# Side-chain requirements for a minibinder against a MogA/MoaB family protein

An exposed β-strand poses a double chemical problem for a binder. Its backbone amides and carbonyls need hydrogen-bond partners in a fixed geometry, while the neighbouring side chains need a surface that matches them in shape and polarity. The site studied here, on the MogA/MoaB family molybdenum cofactor biosynthesis protein of Tetragenococcus halophilus, combined such a strand with a helical surface of mixed aliphatic and charged residues. The starting design was a 94-residue minibinder.

Target sequence: MLPDDKEQLIKAMKRICDQKNADLILTTGGTGLAPRDCMPEATQAVGQRNVPGISEAMRNFSMQITKRSMLSRGVSVIRHQTLIINLPGSPKAVEESLTYIIDQLPHAIGLIQDRQNEAYKH

Starting binder sequence: EVYLEFEVEDEELREKLEEAAKSAKPKGSFSLVVISGDSVLRLKFDKGRLFLRVSGKDIPVGSKDGEIFLRVLSVFARPYFKNFSPLIKLLRRR

Computed backbone of the complex, before any changes:
């Protein structure tokens, strides 16, 4: 990923979060060890708080399929009311990883938005 | 009620995404963005309305990004989001 592409990703994700246009952002690819793989760095630049357990869980699950999973640099972060999760780059791995974590996401998003939400003030 | 918005030129992929979205009957509110390269899928459930927007350059049927979008939608269609059952059929057609 070129530096200009990284900056465009950061800008786009920040805009989505800041305008409250997503409860969840999923990204695919760019989490490996290649020099141009920079999705984790872009995601960290957008995020305000880390959620390492989500990405650790996906990596640990995928280790049961292939040891290459230890080479993934994917992260998960929170910005305002939005949860951002890096997913693998292949369609099969995307489905497997998302299937593994999907049942925890409503609870996670609910917690994030209660702490970012001022609905009690009306 | 379903509102669909597409910038995808591949007619077969667009038809698969439209078919999947039209069968949805969402509850509650939820908004999702999927970013895959230069391609973006936006899905929003709000007040009984479903918005699906797919934008990107050169996303033909069978492409990596198209397959990713269909697989993501299929996971959200499982018992957790029962209204996406047609997405499961699309993924299992082979």
């Amino acid at each position: 990923m070129l530096p200009d592409d990284k900056e465009q990703l950061i800008k786009a994700m920040k805009r989505i979060c800041d305008q409250k246009n997503a409860d969840l952002i999923l990204t695919t690819g760019g989490t490996g060890l290649a020099p141009r793989d920079c999705m984790p760095e872009a995601t960290q630049a957008v995020g305000q708080r880390n959620v390492p357990g989500i990405s650790e869980a996906m990596r640990n699950f995928s280790m049961q399929i292939t040891k290459r999973s230890m080479l993934s640099r994917g992260v998960s972060v929170i910005r305002h009311q939005t949860l951002i999760i890096n997913l693998p780059g292949s369609p099969k791995a995307v489905e497997e990883s998302l299937t593994y974590i999907i049942d925890q996401l409503p609870h996670a998003i609910g917690l994030i938005q209660d702490r970012q939400n001022e609905a009690y003030k009306h | 009620e379903v509102y669909l918005e597409f910038e995808v030129e591949d007619e077969e992929l667009r038809e698969k995404l439209e078919e999947a979205a039209k069968s949805a009957k969402p509850k509650g509110s939820f908004s999702l963005v999927v970013i895959s390269g230069d391609s973006v899928l936006r899905l929003k459930f709000d007040k009984g309305r479903l918005f699906l927007r797919v934008s990107g350059k050169d996303i033909p049927v069978g492409s990596k990004d198209g397959e990713i979008f269909l697989r993501v939608l299929s996971v959200f269609a499982r018992p957790y989001f029962k209204n996406f059952s047609p997405l499961i059929k699309l993924l299992r057609r082979r």

All structures and binding changes were computed by a predictive model, and none was measured.

In the starting complex, the binder's second strand ran along target residues D23 to T28, with S31, V33 and I35 making the backbone pairing. Its second helix lay against the target helix bearing P91, V94, E95, L98 and I102. Each mutant was built on, and compared with, the best design up to that point, termed the baseline.

## 1. R14→K/K47→D/P60→K

The mutant R14→K/K47→D/P60→K was predicted to be a better binder than the starting design. Binder position 14 lay in the first helix and positions 47 and 60 in loops, and none had a stable contact with the target before or after. The contacts therefore offered no explanation, and the gain could not be assigned to any one substitution. All three were carried forward in the new baseline.

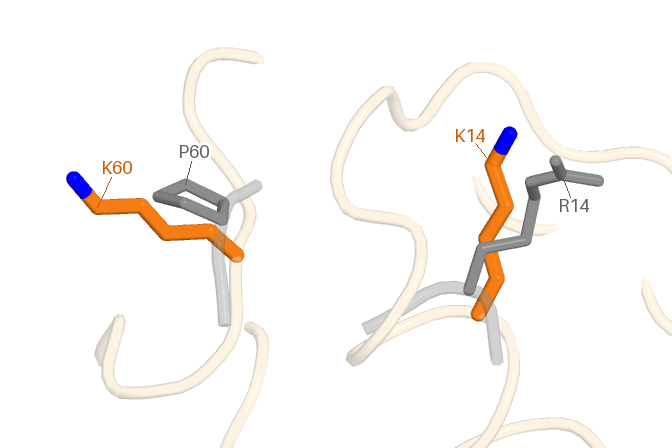
R14→K and P60→K, with no target residue near enough to draw; in all close-ups, old side chains are gray, new ones orange and target residues blue. These views use one predicted model apiece and draw its polar contacts as dashes; the text follows the consensus of the predictions, so the two can differ.

## 2. S31→R

Carrying S31→R, the binder was expected to attach with about equal firmness. On the pairing strand, serine had used its hydroxyl to hydrogen-bond with target D23. Arginine gave this up and rested against N21 and A22, while the backbone pairing with D23 and L24 persisted. The main chain thus appeared to matter more here than the side chain. The baseline was unchanged.

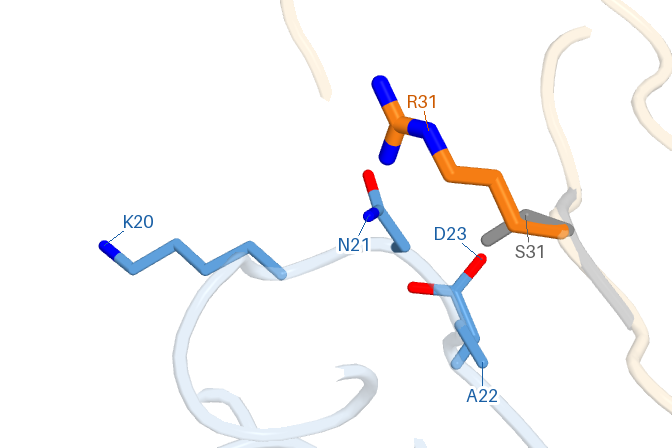
S31→R beside target K20, N21, A22 and D23.

## 3. K16→I

After K16→I, the modelled binder held the target about as tightly as the baseline did. Neither residue at this first-helix position engaged the target. Elsewhere, binder S31 shifted from D23 towards target N21 and A22, and I35 lost its packing on M13, with no evident net effect. The substitution was not kept.

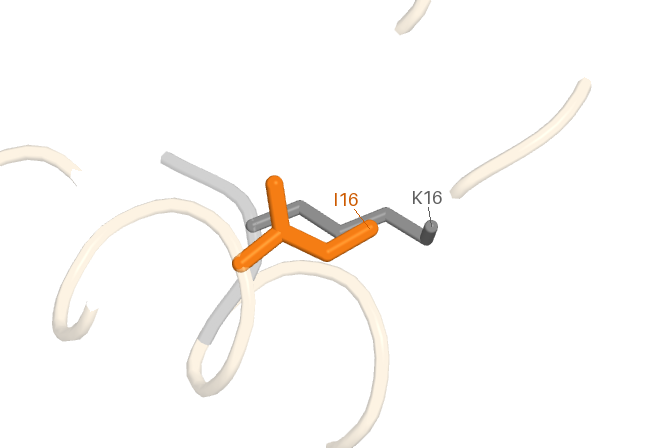
K16→I, with no target residue within drawing range.

## 4. I68→E

The I68→E mutant, modelled with the target, seemed no different as a binder. In the second helix, isoleucine had packed against target T28, P91 and V94. Glutamate preserved that packing, extended it to S90, and hydrogen-bonded to T28 and the S90 backbone. These polar partners may have offset the cost of taking a carboxylate out of water. Binder K64 and F76 lost contact with target P91 and L24, respectively, and I68 was retained.

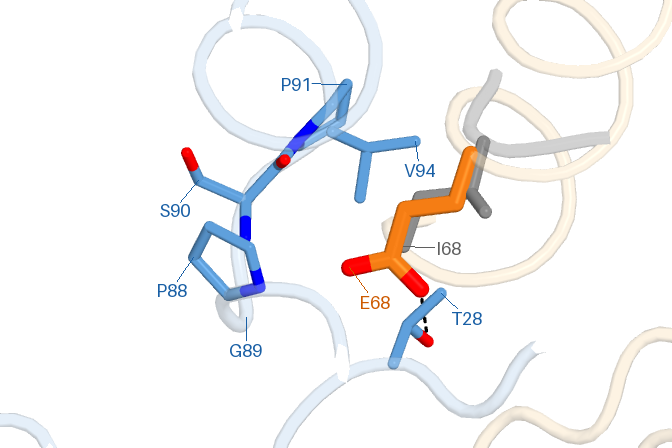
I68→E among target T28, P88, G89, S90, P91 and V94.

## 5. A24→I

With A24→I, predicted target binding was enhanced. This binder loop residue made no lasting contact as either alanine or isoleucine. Elsewhere, binder S36 gained packing on target T28, S31 traded its side-chain bonding with D23 for contacts with N21 and A22, and F76 left target L24. A similar S31 shift had brought no gain in mutant 3, so the cause remained uncertain; the larger side chain may have acted through the binder's own conformation. This mutant became the baseline.

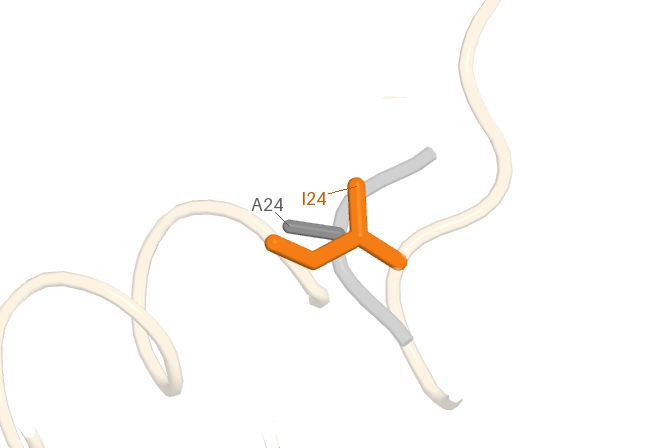
A24→I, with no target residue close enough to be shown.

## 6. F81→L

F81→L was probably a neutral change for predicted binding. Leucine in the binder's third helix packed on target I102 as phenylalanine had, and binder F84 also came to touch I102. An aliphatic side chain apparently served this nonpolar contact as well as a ring. The baseline kept F81.

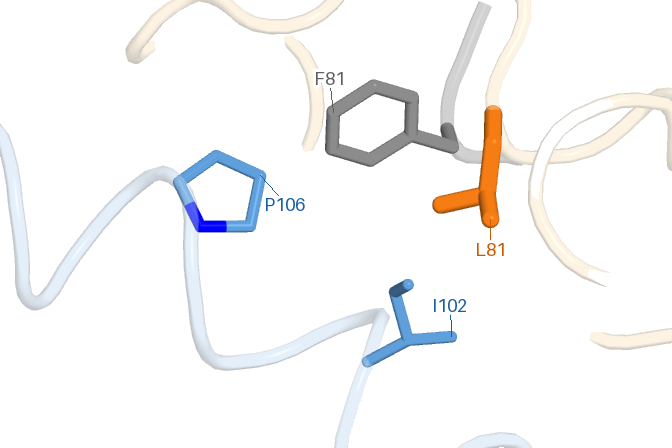
F81→L near target I102 and P106.

## 7. F76→A

A binder carrying F76→A was predicted to attach as firmly as the baseline. Truncating this second-helix residue removed its contact with target I102, and binder S36 no longer packed on T28. The ring therefore seemed dispensable, perhaps because other binder residues also covered I102. The substitution was not adopted.

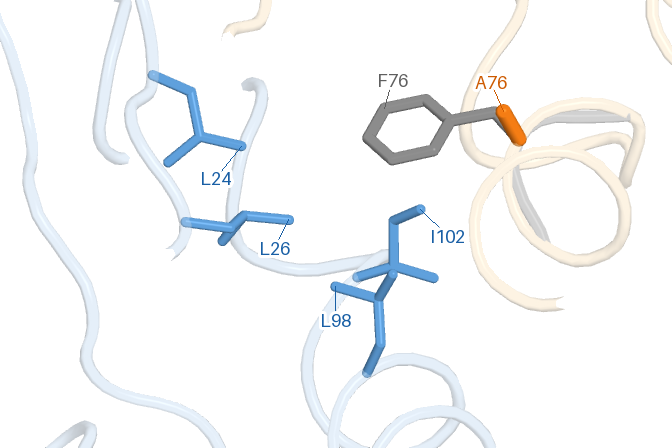
F76→A with target L24, L26, L98 and I102.

## 8. I88→L

After I88→L, the computed hold on the target was about as tight as before. Neither isomer made a persistent contact from the binder's fourth helix, consistent with a conservative exchange outside the interface. The baseline stood.

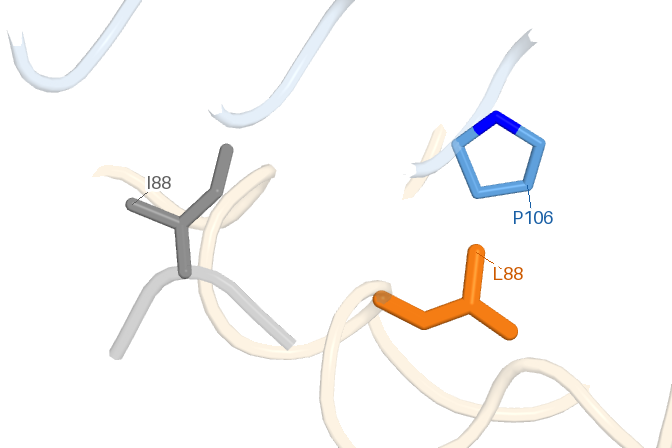
I88→L near target P106, with the old binder superimposed on the new pose.

## 9. S31→A/I88→M/R92→Q

In the model, S31→A/I88→M/R92→Q appeared to bind much like the baseline. A31 lost the hydrogen bond to the backbone of target N21 but kept the strand pairing and the packing on A22, again suggesting that the hydroxyl was optional. In the fourth helix, M88 reached target G110, while Q92 gave up arginine's contact with N117 and only grazed D114. Small gains and losses may have cancelled, and none of the substitutions was kept.

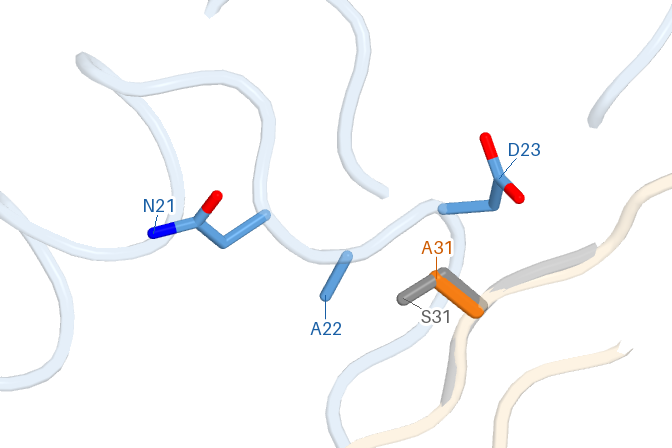
S31→A beside target N21, A22 and D23.

## 10. S29→Q/V34→K/I35→N

With S29→Q/V34→K/I35→N, predicted binding was greatly diminished. No reliable pose emerged, so new contacts could not be described. In the baseline strand, S29 had only brushed target D23, whereas V34 packed on L26, and I35 packed on M13 and paired with L26 and T28. Replacing β-branched hydrophobic residues with a charged and a polar one plausibly undermined both the strand and its packing, although no substitution was tested alone. The mutant was discarded.

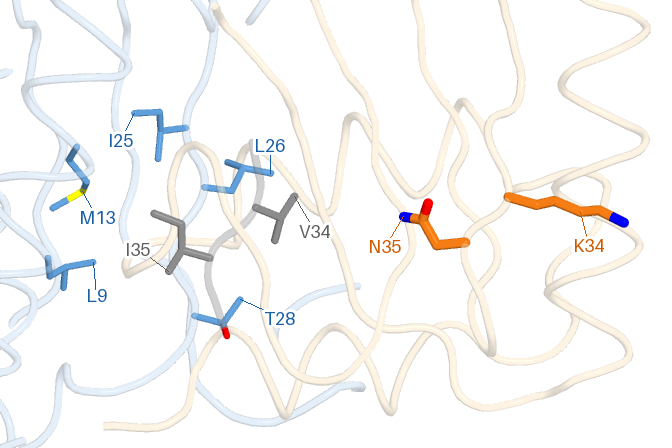
V34→K and I35→N, with the mutant placed on the earlier design's pose beside target L9, M13, I25, L26 and T28.

## 11. E67→D

E67→D was predicted to be an essentially neutral substitution. The shorter acid still packed on target P91 from the second helix, so this contact apparently did not require glutamate's extra methylene. E67 remained in the baseline.

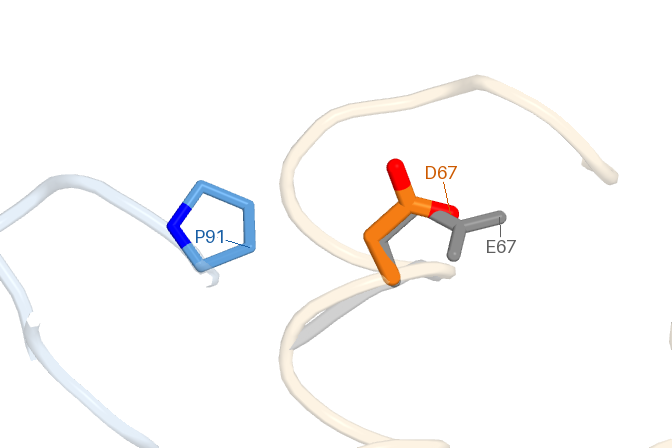
E67→D next to target P91.

## 12. F76→N

Carrying F76→N, the binder was expected to attach far less firmly. The contact with target I102 vanished, asparagine found no stable partner, and the binder adopted a different pose. Because alanine had been tolerated here, loss of the ring was an insufficient explanation. More probably, the polar amide suited the nonpolar surroundings poorly, or asparagine's low helix propensity disturbed the second helix. F76 was retained.

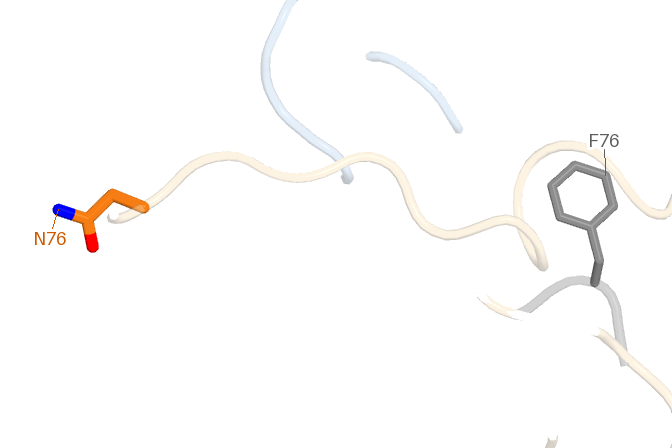
F76→N, with the old binder overlaid on the new pose and no target residue near enough to draw.

## 13. R78→W/I88→L/R92→Q

After R78→W/I88→L/R92→Q, the binder's predicted grip roughly matched that of the baseline. Loop residue R78 had formed a salt bridge with target E95 and a hydrogen bond with T99, and tryptophan made neither. Q92 lost the contact with N117, and position 88 stayed clear of the target. Such polar interactions may have contributed little because water competes for them. The baseline did not change.

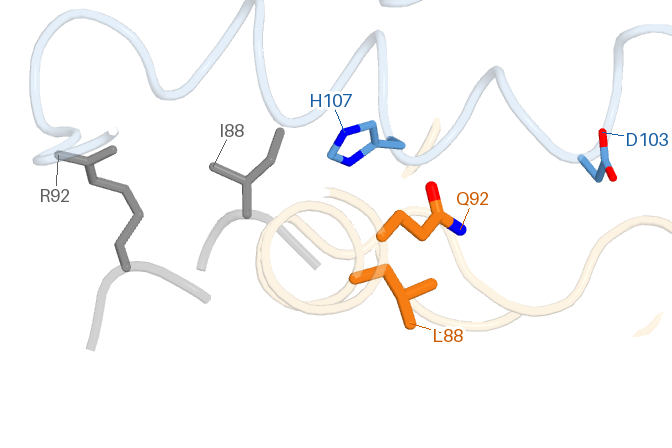
R92→Q and I88→L with target D103 and H107, the old binder superimposed on the new pose.

## 14. R78→K

The modelled R78→K mutant was seemingly neither a stronger nor a weaker binder. Lysine kept the hydrogen bond to target T99 but not the salt bridge to E95. Binder V75 gained packing on E95, while K64 lost its packing on P91. This supported the inference that the R78 salt bridge was dispensable, though the substitution was not taken forward.

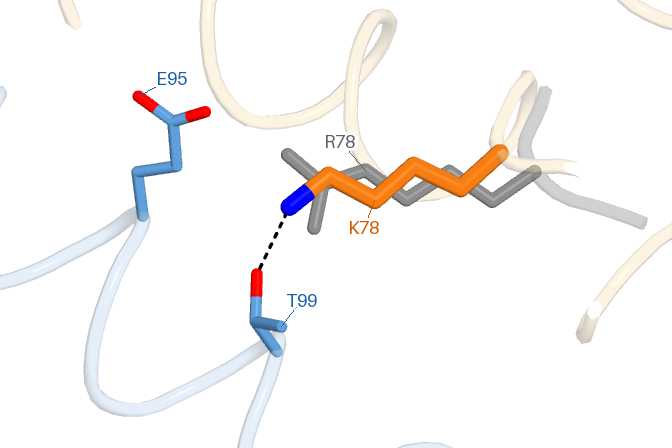
R78→K with target E95 and T99.

## 15. V34→W/R71→D/F84→L

In V34→W/R71→D/F84→L, computed binding was diminished. W34 extended valine's contact with target L26 to T28, L87, V94 and L98, and hydrogen-bonded to T28. In the second helix, R71 had packed on P91, K92 and E95 and formed a salt bridge with E95; D71 instead set a negative charge beside that glutamate. Loop residue 84 kept its packing on P106, while binder S31 shifted back towards D23 and S36 lost its packing on T28.

Charge repulsion was a plausible cause, but crowding by tryptophan or an effect of L84 could not be excluded. The wider contacts of W34 were not enough to rescue the mutant, which was set aside.

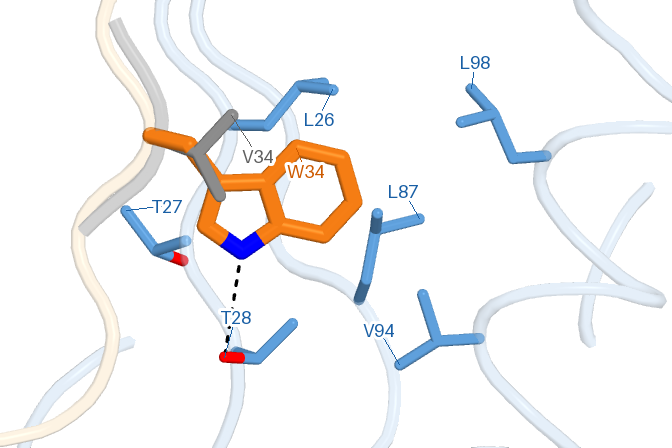
V34→W among target L26, T27, T28, L87, V94 and L98.

## 16. R71→Y

R71→Y was probably neutral with respect to predicted affinity. Tyrosine gave up the salt bridge and the contacts with target P91 and K92, but packed on E95 and L98 and hydrogen-bonded to T99 and the E95 backbone. A positive charge thus seemed unnecessary when other interactions replaced it. R71 stayed in the baseline.

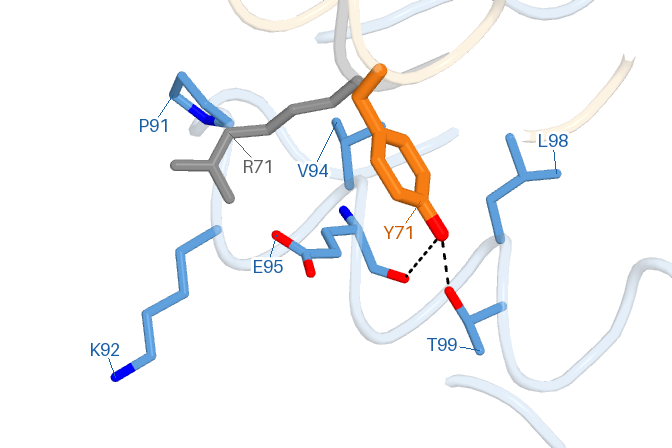
R71→Y with target P91, K92, V94, E95, L98 and T99.

## 17. V75→P/P86→L/R92→Q

With V75→P/P86→L/R92→Q, the binder was predicted to attach much less firmly. Its pose changed: position 75 lost its packing on target L98 and I102, Q92 had no stable contact, and loop position 86, previously free of the target, now met P91 and E95. R92→Q had been tolerated in mutants 9 and 13. Proline, which lacks the amide hydrogen needed within a helix, was the likeliest cause, although it was not separated from P86→L. The mutant was not retained.

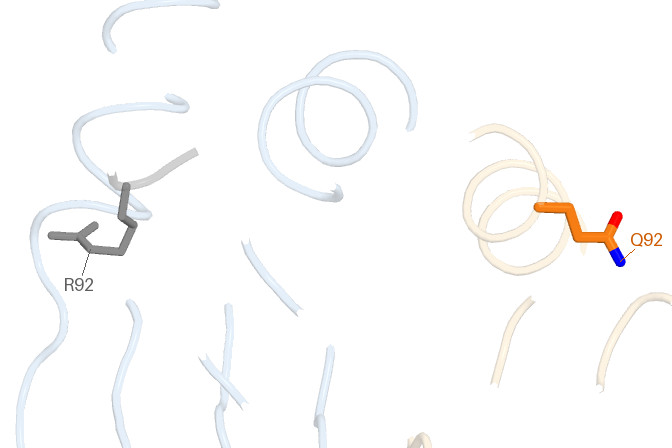
R92→Q, with the old binder laid over the new pose and no target residue in drawing range.

## The resulting design and the preferences of the site

The best design was mutant 5, which carried R14→K/A24→I/K47→D/P60→K.

Final binder sequence: EVYLEFEVEDEELKEKLEEAAKSIKPKGSFSLVVISGDSVLRLKFDDGRLFLRVSGKDIKVGSKDGEIFLRVLSVFARPYFKNFSPLIKLLRRR

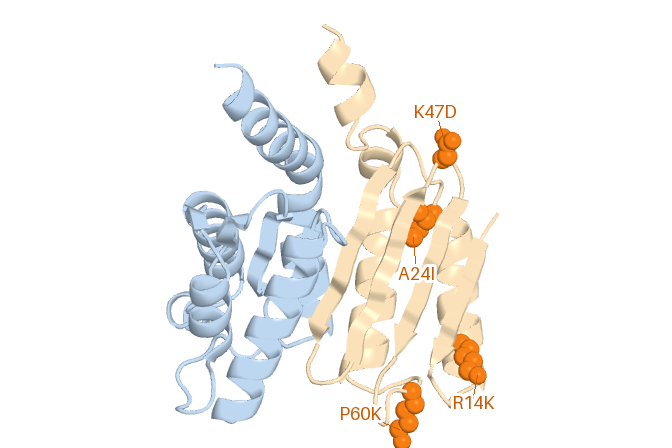
The whole final complex, with the target pale blue, the binder pale orange and the side chains that differ from the start as orange spheres.

Its interface was modelled with confidence, and its predicted binding was far better than that of the starting design. None of the retained substitutions was in steady contact with the target, so their benefit was presumably indirect.

The predictions favored a binder strand that paired with target D23 to T28 through positions 31, 33 and 35. Position 31 accepted serine, alanine or arginine, whereas L32, V33, V34 and I35 supplied hydrophobic packing against target M13, I16, A22, L24 and L26. They also favored an intact second helix presenting nonpolar residues, V72 and V75, to target L98 and I102. Position 76 tolerated phenylalanine or alanine, and position 81 phenylalanine or leucine. Towards the polar margin the demands were looser, with isoleucine or glutamate accepted at 68, arginine or tyrosine at 71, and no need for a salt bridge from 78.

The clearest feature to avoid was asparagine at 76. On the less certain evidence of combined substitutions, the predictions also disfavored charged or polar residues at 34 and 35, proline at 75, and an acid at 71 facing target E95.